The target is the ribonuclease VapC from Campylobacterota, or possibly one domain of it. Its binding site spans helices and loops, mixing hydrophobic side chains with charged ones. The binder is a nanobody, and both chains are numbered sequentially, without antibody conventions.

Target sequence: MILLDTNILIQILKGDKITTDKVESLPESIAISSISAMELYYGAFNKKEVRKIEKFISLFEIIHLSREISTKSIKLIQTYAKSHNLDIPDSLIASTAIVNRCKLLTYNVRDFKYIDGIELS

Starting nanobody: QVQLQESGGGLVQTGGSLRLSCKASGRTSSIFAMAWSRQAPGKQREFVASISLIDDDTYYSGSVKGRFTVSRDNAKETVYLQMNDLKPEDSAVYYCAARGFSSRGRGLEGYGYWGRGTQVTVSS

Predicted complex (target, then binder):
């Protein structure tokens, strides 16, 4: 299972054909974190775009937060926030991937590659 | 971690036109909207125009609607402001701004990335 980071989703929404073709060619099932879903809705330009995002999100399985993901995120922040500037959304996305044994697909590889237990696609 | 660079400012006569450009670089995959604001000497910064990078929907302040057009070049992560029928009251420093997912607040406060600005001066 491949977890898509929010920046992959934004590029698809912006109509980037390279990103869309890459995701459609993936040999594994696709999921998104509930954090990415919230980031897309929070970023919506207006209510028309909220409706577009709702339809888009419905194409993906959502992996919801859990106590295990929250616990992992606390440890990631404790370990990496001051050394690598890991922020809370990225810690939750990384923890979602680690706990669920997903590969993470992202355009910001440097933001994640240092995290112990992460597997990048 | 998004960097914005404005260009195209200058001196123009009343009734003239200018086109401003703003190039975004860095983590541009994380931004979803861009805006133009301006600040004249002794005045507060005010909203001018904004554009969605997802579906190209736009908003304009009342003072520029019908005279200014915001547009973008998706391939180059560049936003433009075409300013027509310029008036002396349009003289200001024009700032480009971008909205990412970690930005908080309403209106211009929700824009977390800002350029250094470009001066526009409209003479009579």
């Amino acid at each position: 299972m491949i977890l898509l980071d929010t920046n992959i989703l934004i590029q698809i929404l912006k109509g980037d054909k390279i990103t869309t073709d890459k995701v459609e060619s993936l040999p594994e099932s696709i999921a998104i974190s509930s954090i990415s879903a919230m980031e897309l809705y929070y970023g919506a330009f207006n209510k028309k775009e909220v409706r577009k995002i709702e339809k888009f999100i419905s194409l993906f399985e959502i992996i919801h937060l859990s106590r295990e993901i929250s616990t992992k995120s606390i440890k990631l922040i404790q370990t990496y926030a001051k050394s690598h500037n890991l922020d809370i959304p990225d810690s939750l996305i990384a923890s979602t991937a680690i706990v669920n044994r997903c590969k993470l697909l992202t355009y910001n590889v440097r933001d994640f590659k240092y995290i112990d237990g992460i597997e990048l696609s | 971690q998004v960097q914005l660079q404005e260009s195209g400012g200058g001196l123009v006569q009343t009734g003239g036109s200018l086109r401003l450009s703003c190039k975004a670089s860095g983590r541009t995959s994380s931004i979803f909207a861009m805006a133009w604001s301006r600040q004249a000497p002794g005045k507060q910064r005010e909203f001018v125009a904004s554009i969605s990078l997802i579906d190209d929907d736009t908003y304009y302040s009342g003072s520029v609607k019908g005279r200014f057009t915001v547009s973008r070049d998706n391939a180059k992560e560049t936003v433009y402001l075409q300013m027509n029928d310029l008036k002396p009251e349009d003289s200001a420093v024009y700032y480009c701004a971008a909205r990412g997912f970690s930005s908080r607040g309403r209106g211009l406060e929700g824009y977390g990335y800002w350029g250094r600005g470009t001066q526009v001066t409209v003479s009579s």

At the outset, the nanobody's CDR1 loop lies by target Q11, K14, G43 and D111. CDR2 gathers around target F45 and reaches K48, E49 and K52, while CDR3 meets target T6, I10 and E39. Every structure and binding outcome described here is a computed prediction, not a measurement. Each design mutates the template, the best nanobody so far, and is compared with it.

## Design 1: positions 27 and 50

With R27F in CDR1 and S50T in CDR2, the nanobody is far less likely to bind, by the model. In the template, R27 forms a salt bridge with target D111, and S50 rests against target F45. Phenylalanine cannot pair with a carboxylate, and threonine adds a branch. Either could matter, but no reliable complex is predicted, and the template stays.

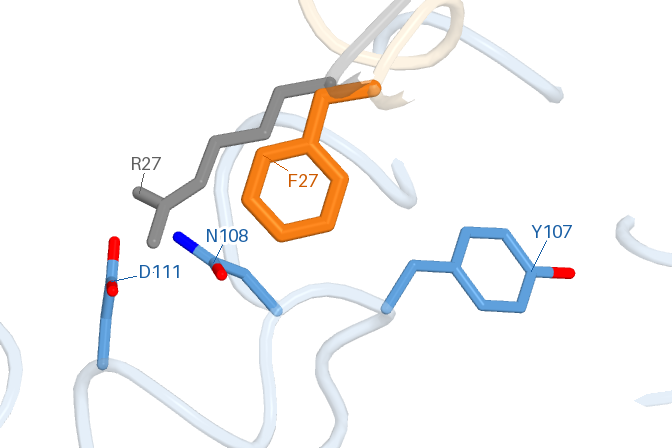
R27F near target Y107, N108 and D111, with the old side chain gray, the new one orange and target residues blue. Each close-up shows one of several predicted models, with close polar atoms joined by dashes; a bond that most other predictions lack is treated as absent in the text.

## Design 2: positions 52 and 101

The model rates S52H in CDR2 with F101L in CDR3 far less likely to bind. Binder S52 touches target F45 and hydrogen-bonds to target E49, while binder F101 covers target T6, I10 and E39. Histidine may crowd the first spot, or leucine may fit the second poorly. The variant's placement is too uncertain to say, and both mutations are dropped.

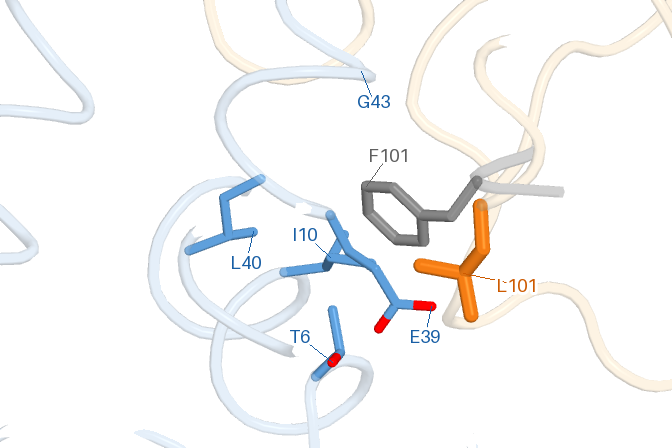
F101L, laid onto the template's pose, near target T6, I10 and E39.

## Design 3: positions 30, 52 and 53

S30F in CDR1, combined with S52L and L53A in CDR2, makes predicted binding far less likely. Binder S30 only grazes target N7, I10 and N108, which need not mean there is room for a ring. Leucine at 52 cannot hydrogen-bond to target E49, and alanine shortens the side chain lying against target K14. No dependable pose emerges to separate these effects, and none of the mutations is kept.

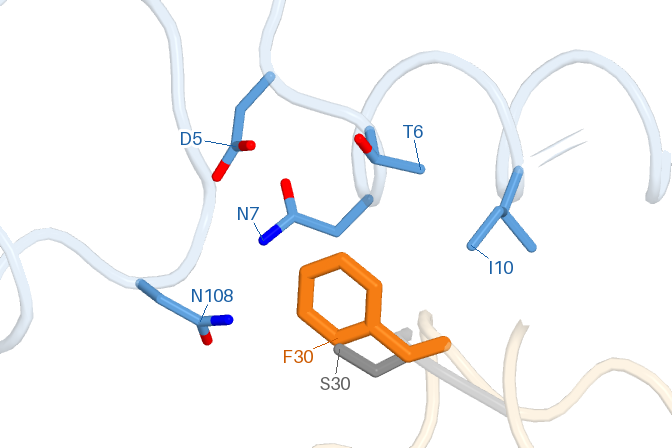
S30F, laid onto the template's pose, near target N7, I10 and N108.

## Design 4: position 59

Y59L, in CDR2, leaves the nanobody about as likely to bind in the model. The tyrosine leans on target F45 and hydrogen-bonds to target N46, whereas leucine merely brushes F45. These contacts therefore seem to contribute little. The template retains Y59.

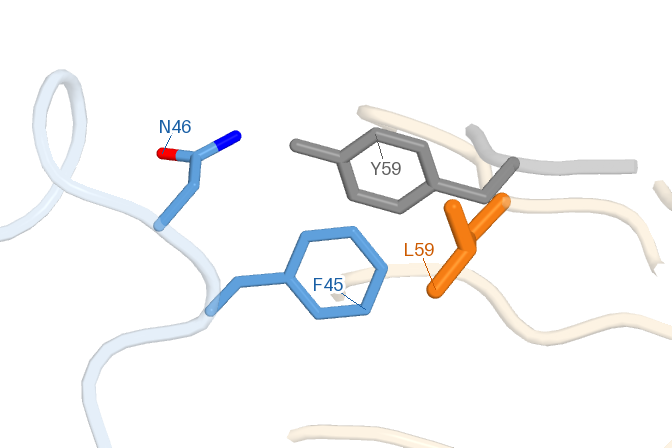
Y59L beside target F45 and N46.

## Design 5: positions 32, 52 and 57

A design carrying F32V in CDR1 with S52A and D57N in CDR2 is far less likely to bind, by the model. Valine shrinks the side chain facing target G43, alanine removes the hydroxyl that bonds to target E49, and asparagine lacks the charge that pairs with target K48. The model cannot place this variant with confidence, so the cause is unresolved and the template stands.

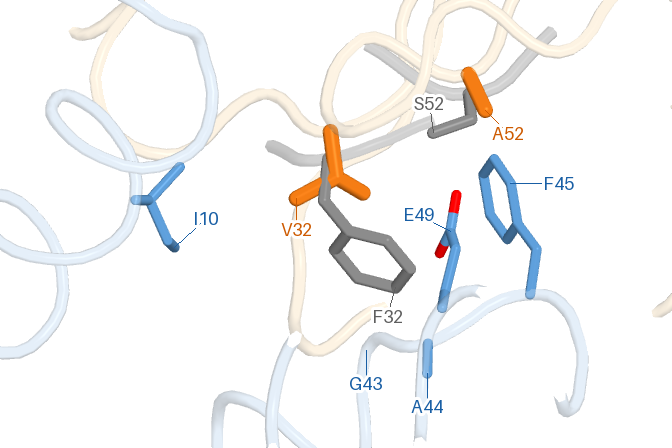
F32V and S52A near target I10, G43, F45 and E49.

## Design 6: positions 55 and 102

D55E in CDR2 and S102R in CDR3 together make the nanobody more likely to bind, by the model. Binder D55 sits near the like charge of target E49, but the longer glutamate forms a salt bridge with target K52. Binder S102 has no lasting contact, whereas arginine lies along target E39 and P89 and pairs with the acidic E39, D87 and D90.

Binder F32 also gains contact with target A44, and framework N74 bonds to the backbone of target K14. Better charge matching plausibly explains the gain, though neither mutation is tested alone. Both enter the template.

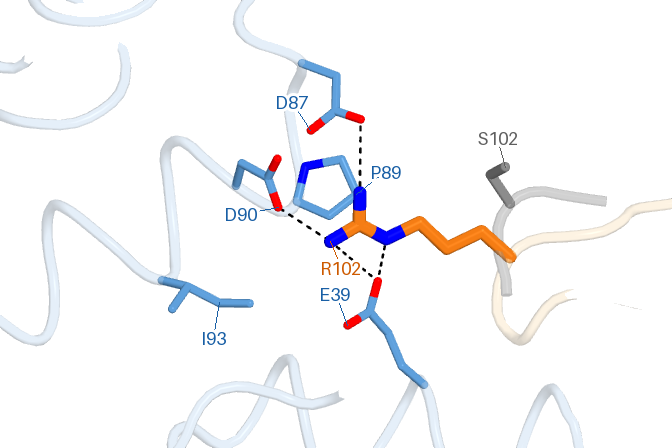
S102R among target E39, D87, P89 and D90.

## Design 7: positions 31 and 104

Predicted binding becomes more likely with I31L in CDR1 and R104S in CDR3. Leucine keeps the backbone hydrogen bond that isoleucine makes to target K14. Serine settles against target Y42, which arginine only skims, so a small residue may fit there more closely. The credit cannot be divided, and both are carried forward.

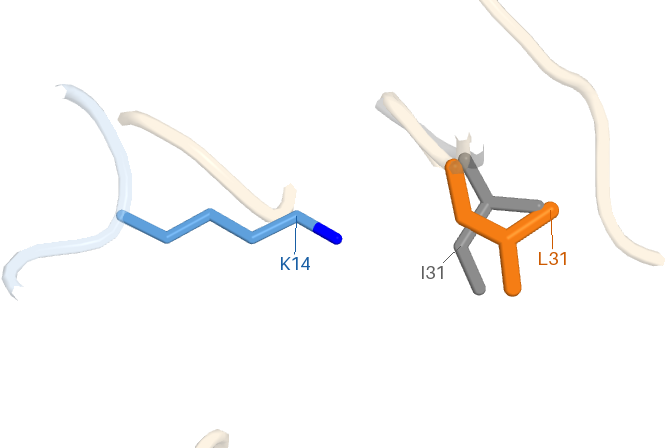
I31L beside target K14.

## Design 8: position 57

By the model, the CDR2 mutation D57S is less likely to bind. Serine preserves the contact with target F45 and the hydrogen bond to target N46, but loses the salt bridge to target K48. Binder E55 picks up that lysine, and binder I54 gains a backbone hydrogen bond to target K52, apparently without making up the loss. This suggests that the charge at 57 matters, and D57 stays.

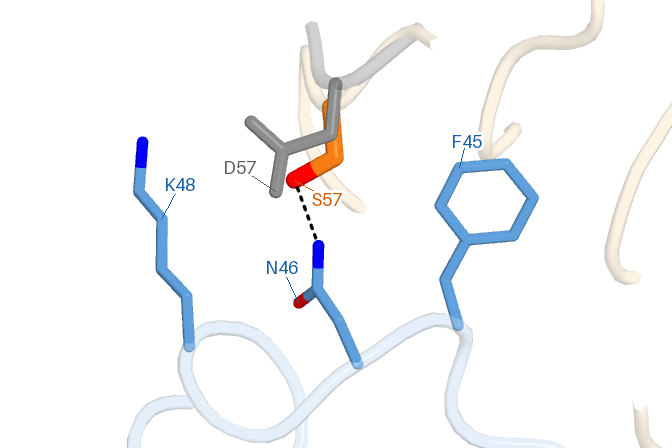
D57S near target F45, N46 and K48.

## Design 9: position 52

S52D alone, in CDR2, leaves the nanobody far less likely to bind, and the model finds no trustworthy arrangement. Aspartate would replace a hydrogen-bond donor with a negative charge beside target E49 and F45. Histidine, leucine and alanine also appear here in designs that fare poorly, although with other mutations. A small, neutral hydroxyl seems the best match, and serine remains.

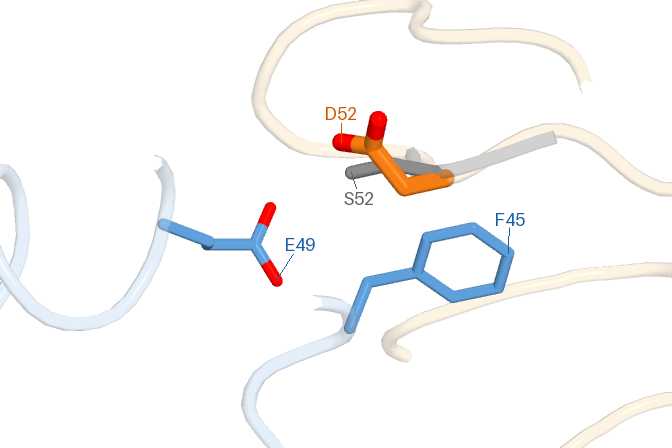
S52D beside target F45 and E49.

## Design 10: position 50

With S50N in CDR2, the predicted likelihood of binding is essentially unchanged. Asparagine rests against target F45 as serine does, so a slightly larger polar residue seems tolerated without adding anything. The template keeps S50.

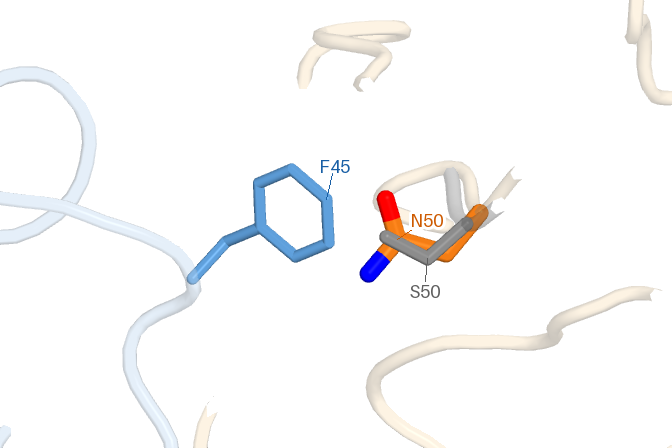
S50N next to target F45.

## Design 11: positions 27 and 50

R27A in CDR1 plus S50F in CDR2 is far less likely to bind, according to the model. Alanine gives up the salt bridge to target D111. The new phenylalanine touches target F45, but binder A33 and S52 no longer do, and the contacts of binder I54 and E55 shift. The lost charge, crowding by the ring, or both could be responsible. Neither mutation is adopted.

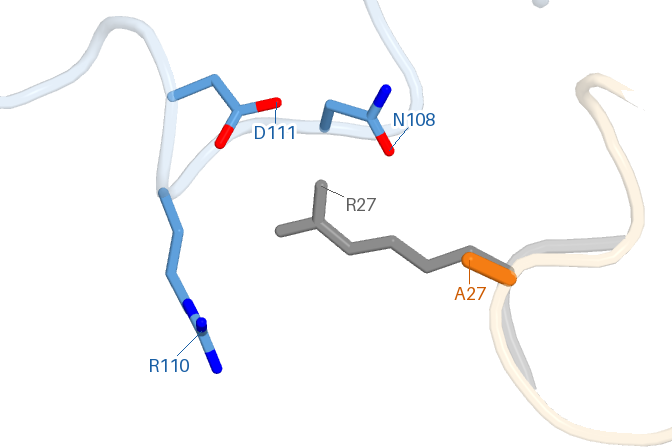
R27A near target N108, R110 and D111.

## Design 12: position 101

The model finds F101P, in CDR3, more likely to bind. Proline loses phenylalanine's contact with target T6 but holds target I10 and E39, and a backbone-to-backbone hydrogen bond forms with target G43. Binder S29 also reaches target Y107, and binder F32 reaches target I53. Proline restricts the backbone, so a better loop shape may outweigh the lost bulk. P101 joins the template.

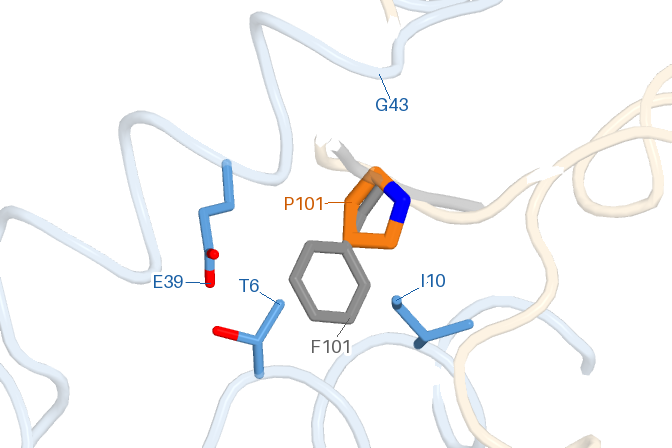
F101P among target T6, I10, E39 and G43.

## Design 13: position 31

L31Q, in CDR1, makes binding far less likely by the model, which yields no credible complex. The template's hydrogen bond to target K14 comes from the backbone, which glutamine shares, so that contact does not explain the result. Since isoleucine and leucine both support a pose, a hydrophobic side chain may help organize the loop. L31 is retained.

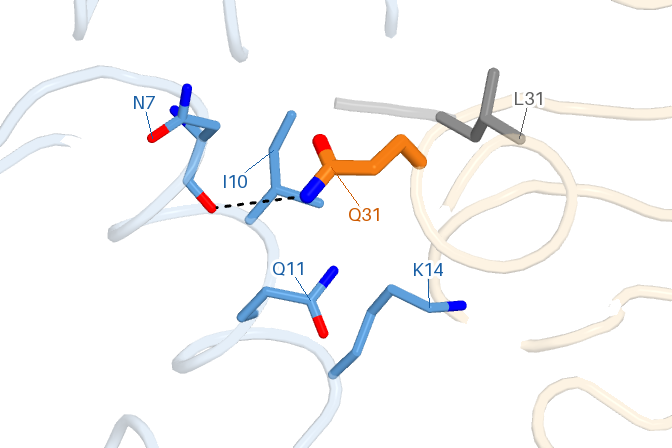
L31Q near target N7, I10, Q11 and K14.

## Design 14: positions 27 and 33

Two CDR1 mutations, R27H and A33Y, give a design far less likely to bind in the model. Arginine pairs with target D111, despite the like charge of target R110 nearby, whereas histidine hydrogen-bonds to target N108 instead. Tyrosine keeps alanine's contact with target F45 and bonds to target E49.

Meanwhile, binder F32 loses target A44 and I53, binder S50 loses target F45, and binder D57 approaches the like charge of target E49. The new bonds apparently cannot offset the lost salt bridge and displaced neighbors. The template is unchanged.

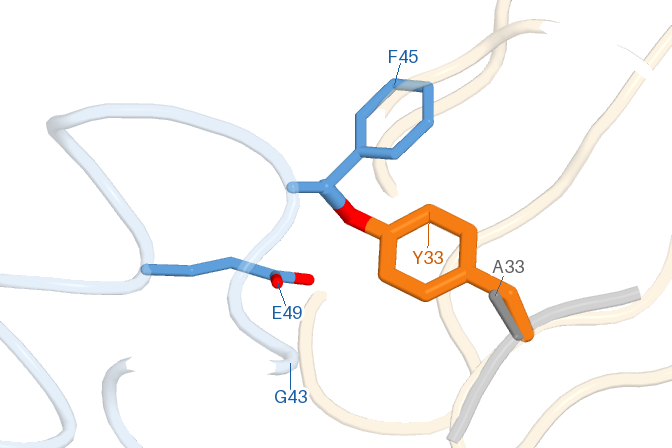
A33Y near target G43, F45 and E49.

## Design 15: positions 56, 103 and 110

Combining D56G in CDR2 with S103R and G110A in CDR3 makes the nanobody more likely to bind, by the model. Binder positions 56 and 110 have no persistent target contact before or after, and 103 still only skims target Y42 and G43. Binder S104 gains a hydrogen bond to the backbone of target Y42, while binder Y59 loses its bond to target N46. The mutated residues' own contacts do not explain the gain. All three are carried forward.

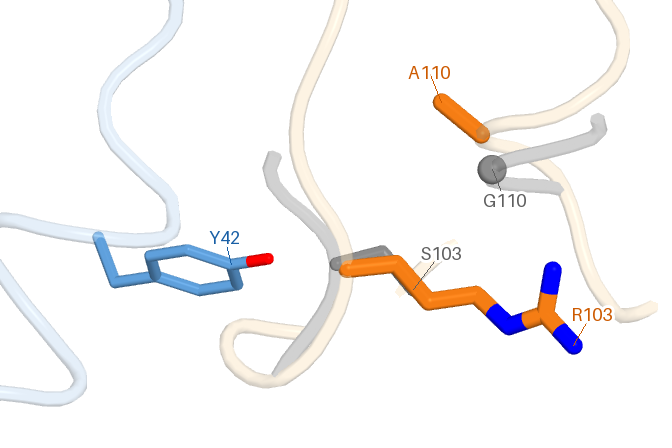
S103R and G110A, with target Y42.

## Design 16: position 32

With F32M in CDR1, predicted binding is more likely. Phenylalanine touches target I10, L40, G43, A44 and I53, while methionine keeps only I10 and G43. Binder P101 gains contact with target T6 but loses its backbone bond to target G43. The improvement despite these losses is not obvious from the contacts, though a flexible side chain may sit more comfortably than a rigid ring. M32 is kept.

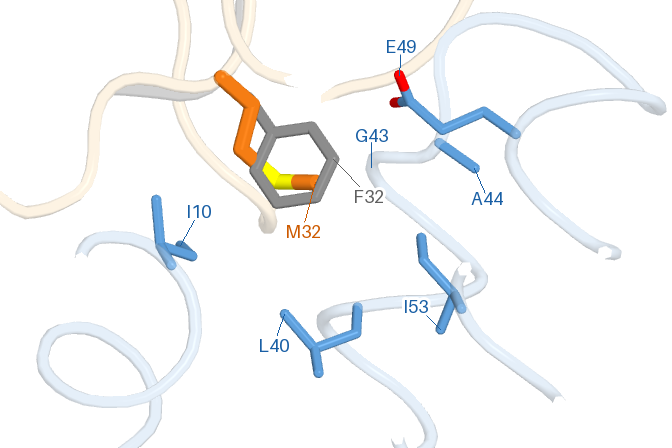
F32M among target I10, L40, G43, A44 and I53.

## What the predictions favor

Design 16 is the best overall, with a confidently modelled interface, and by the model it is far more likely to bind than the starting nanobody. It carries I31L, F32M, D55E, D56G, F101P, S102R, S103R, R104S and G110A.

Final nanobody: QVQLQESGGGLVQTGGSLRLSCKASGRTSSLMAMAWSRQAPGKQREFVASISLIEGDTYYSGSVKGRFTVSRDNAKETVYLQMNDLKPEDSAVYYCAARGPRRSGRGLEAYGYWGRGTQVTVSS

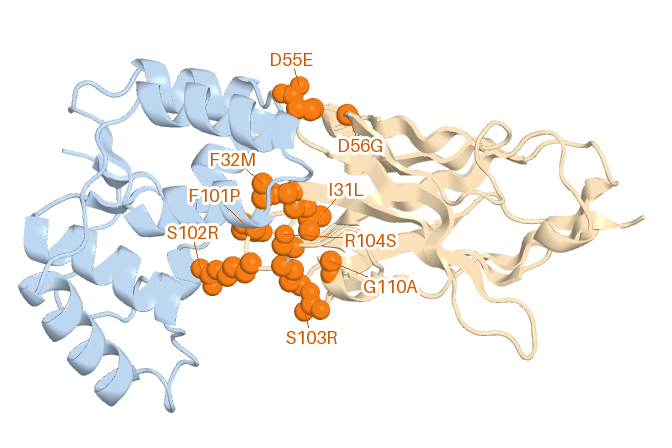
The final complex, with the target pale blue, the binder pale orange and side chains that differ from the start as orange spheres.

The predictions favor complementary charges: binder R102 at target E39, D87 and D90, binder E55 at target K52, binder D57 at target K48, and binder R27 at target D111. Only D57 is tested alone; the others are inferred from combined mutations.

Around target F45, they favor small residues at binder positions 33, 50 and 52, especially a serine at 52 to bond with target E49. Near target I10 and G43, flexible M32 and compact P101 each do better than phenylalanine. Position 31 appears to need a hydrophobic side chain, and a serine at 104 fits against target Y42, while Y59 seems replaceable.

On the binder, the predictions argue against aspartate at 52, glutamine at 31 and loss of the charge at 57. Less certainly, they also discourage replacing R27 or putting aromatic rings at 33 or 50.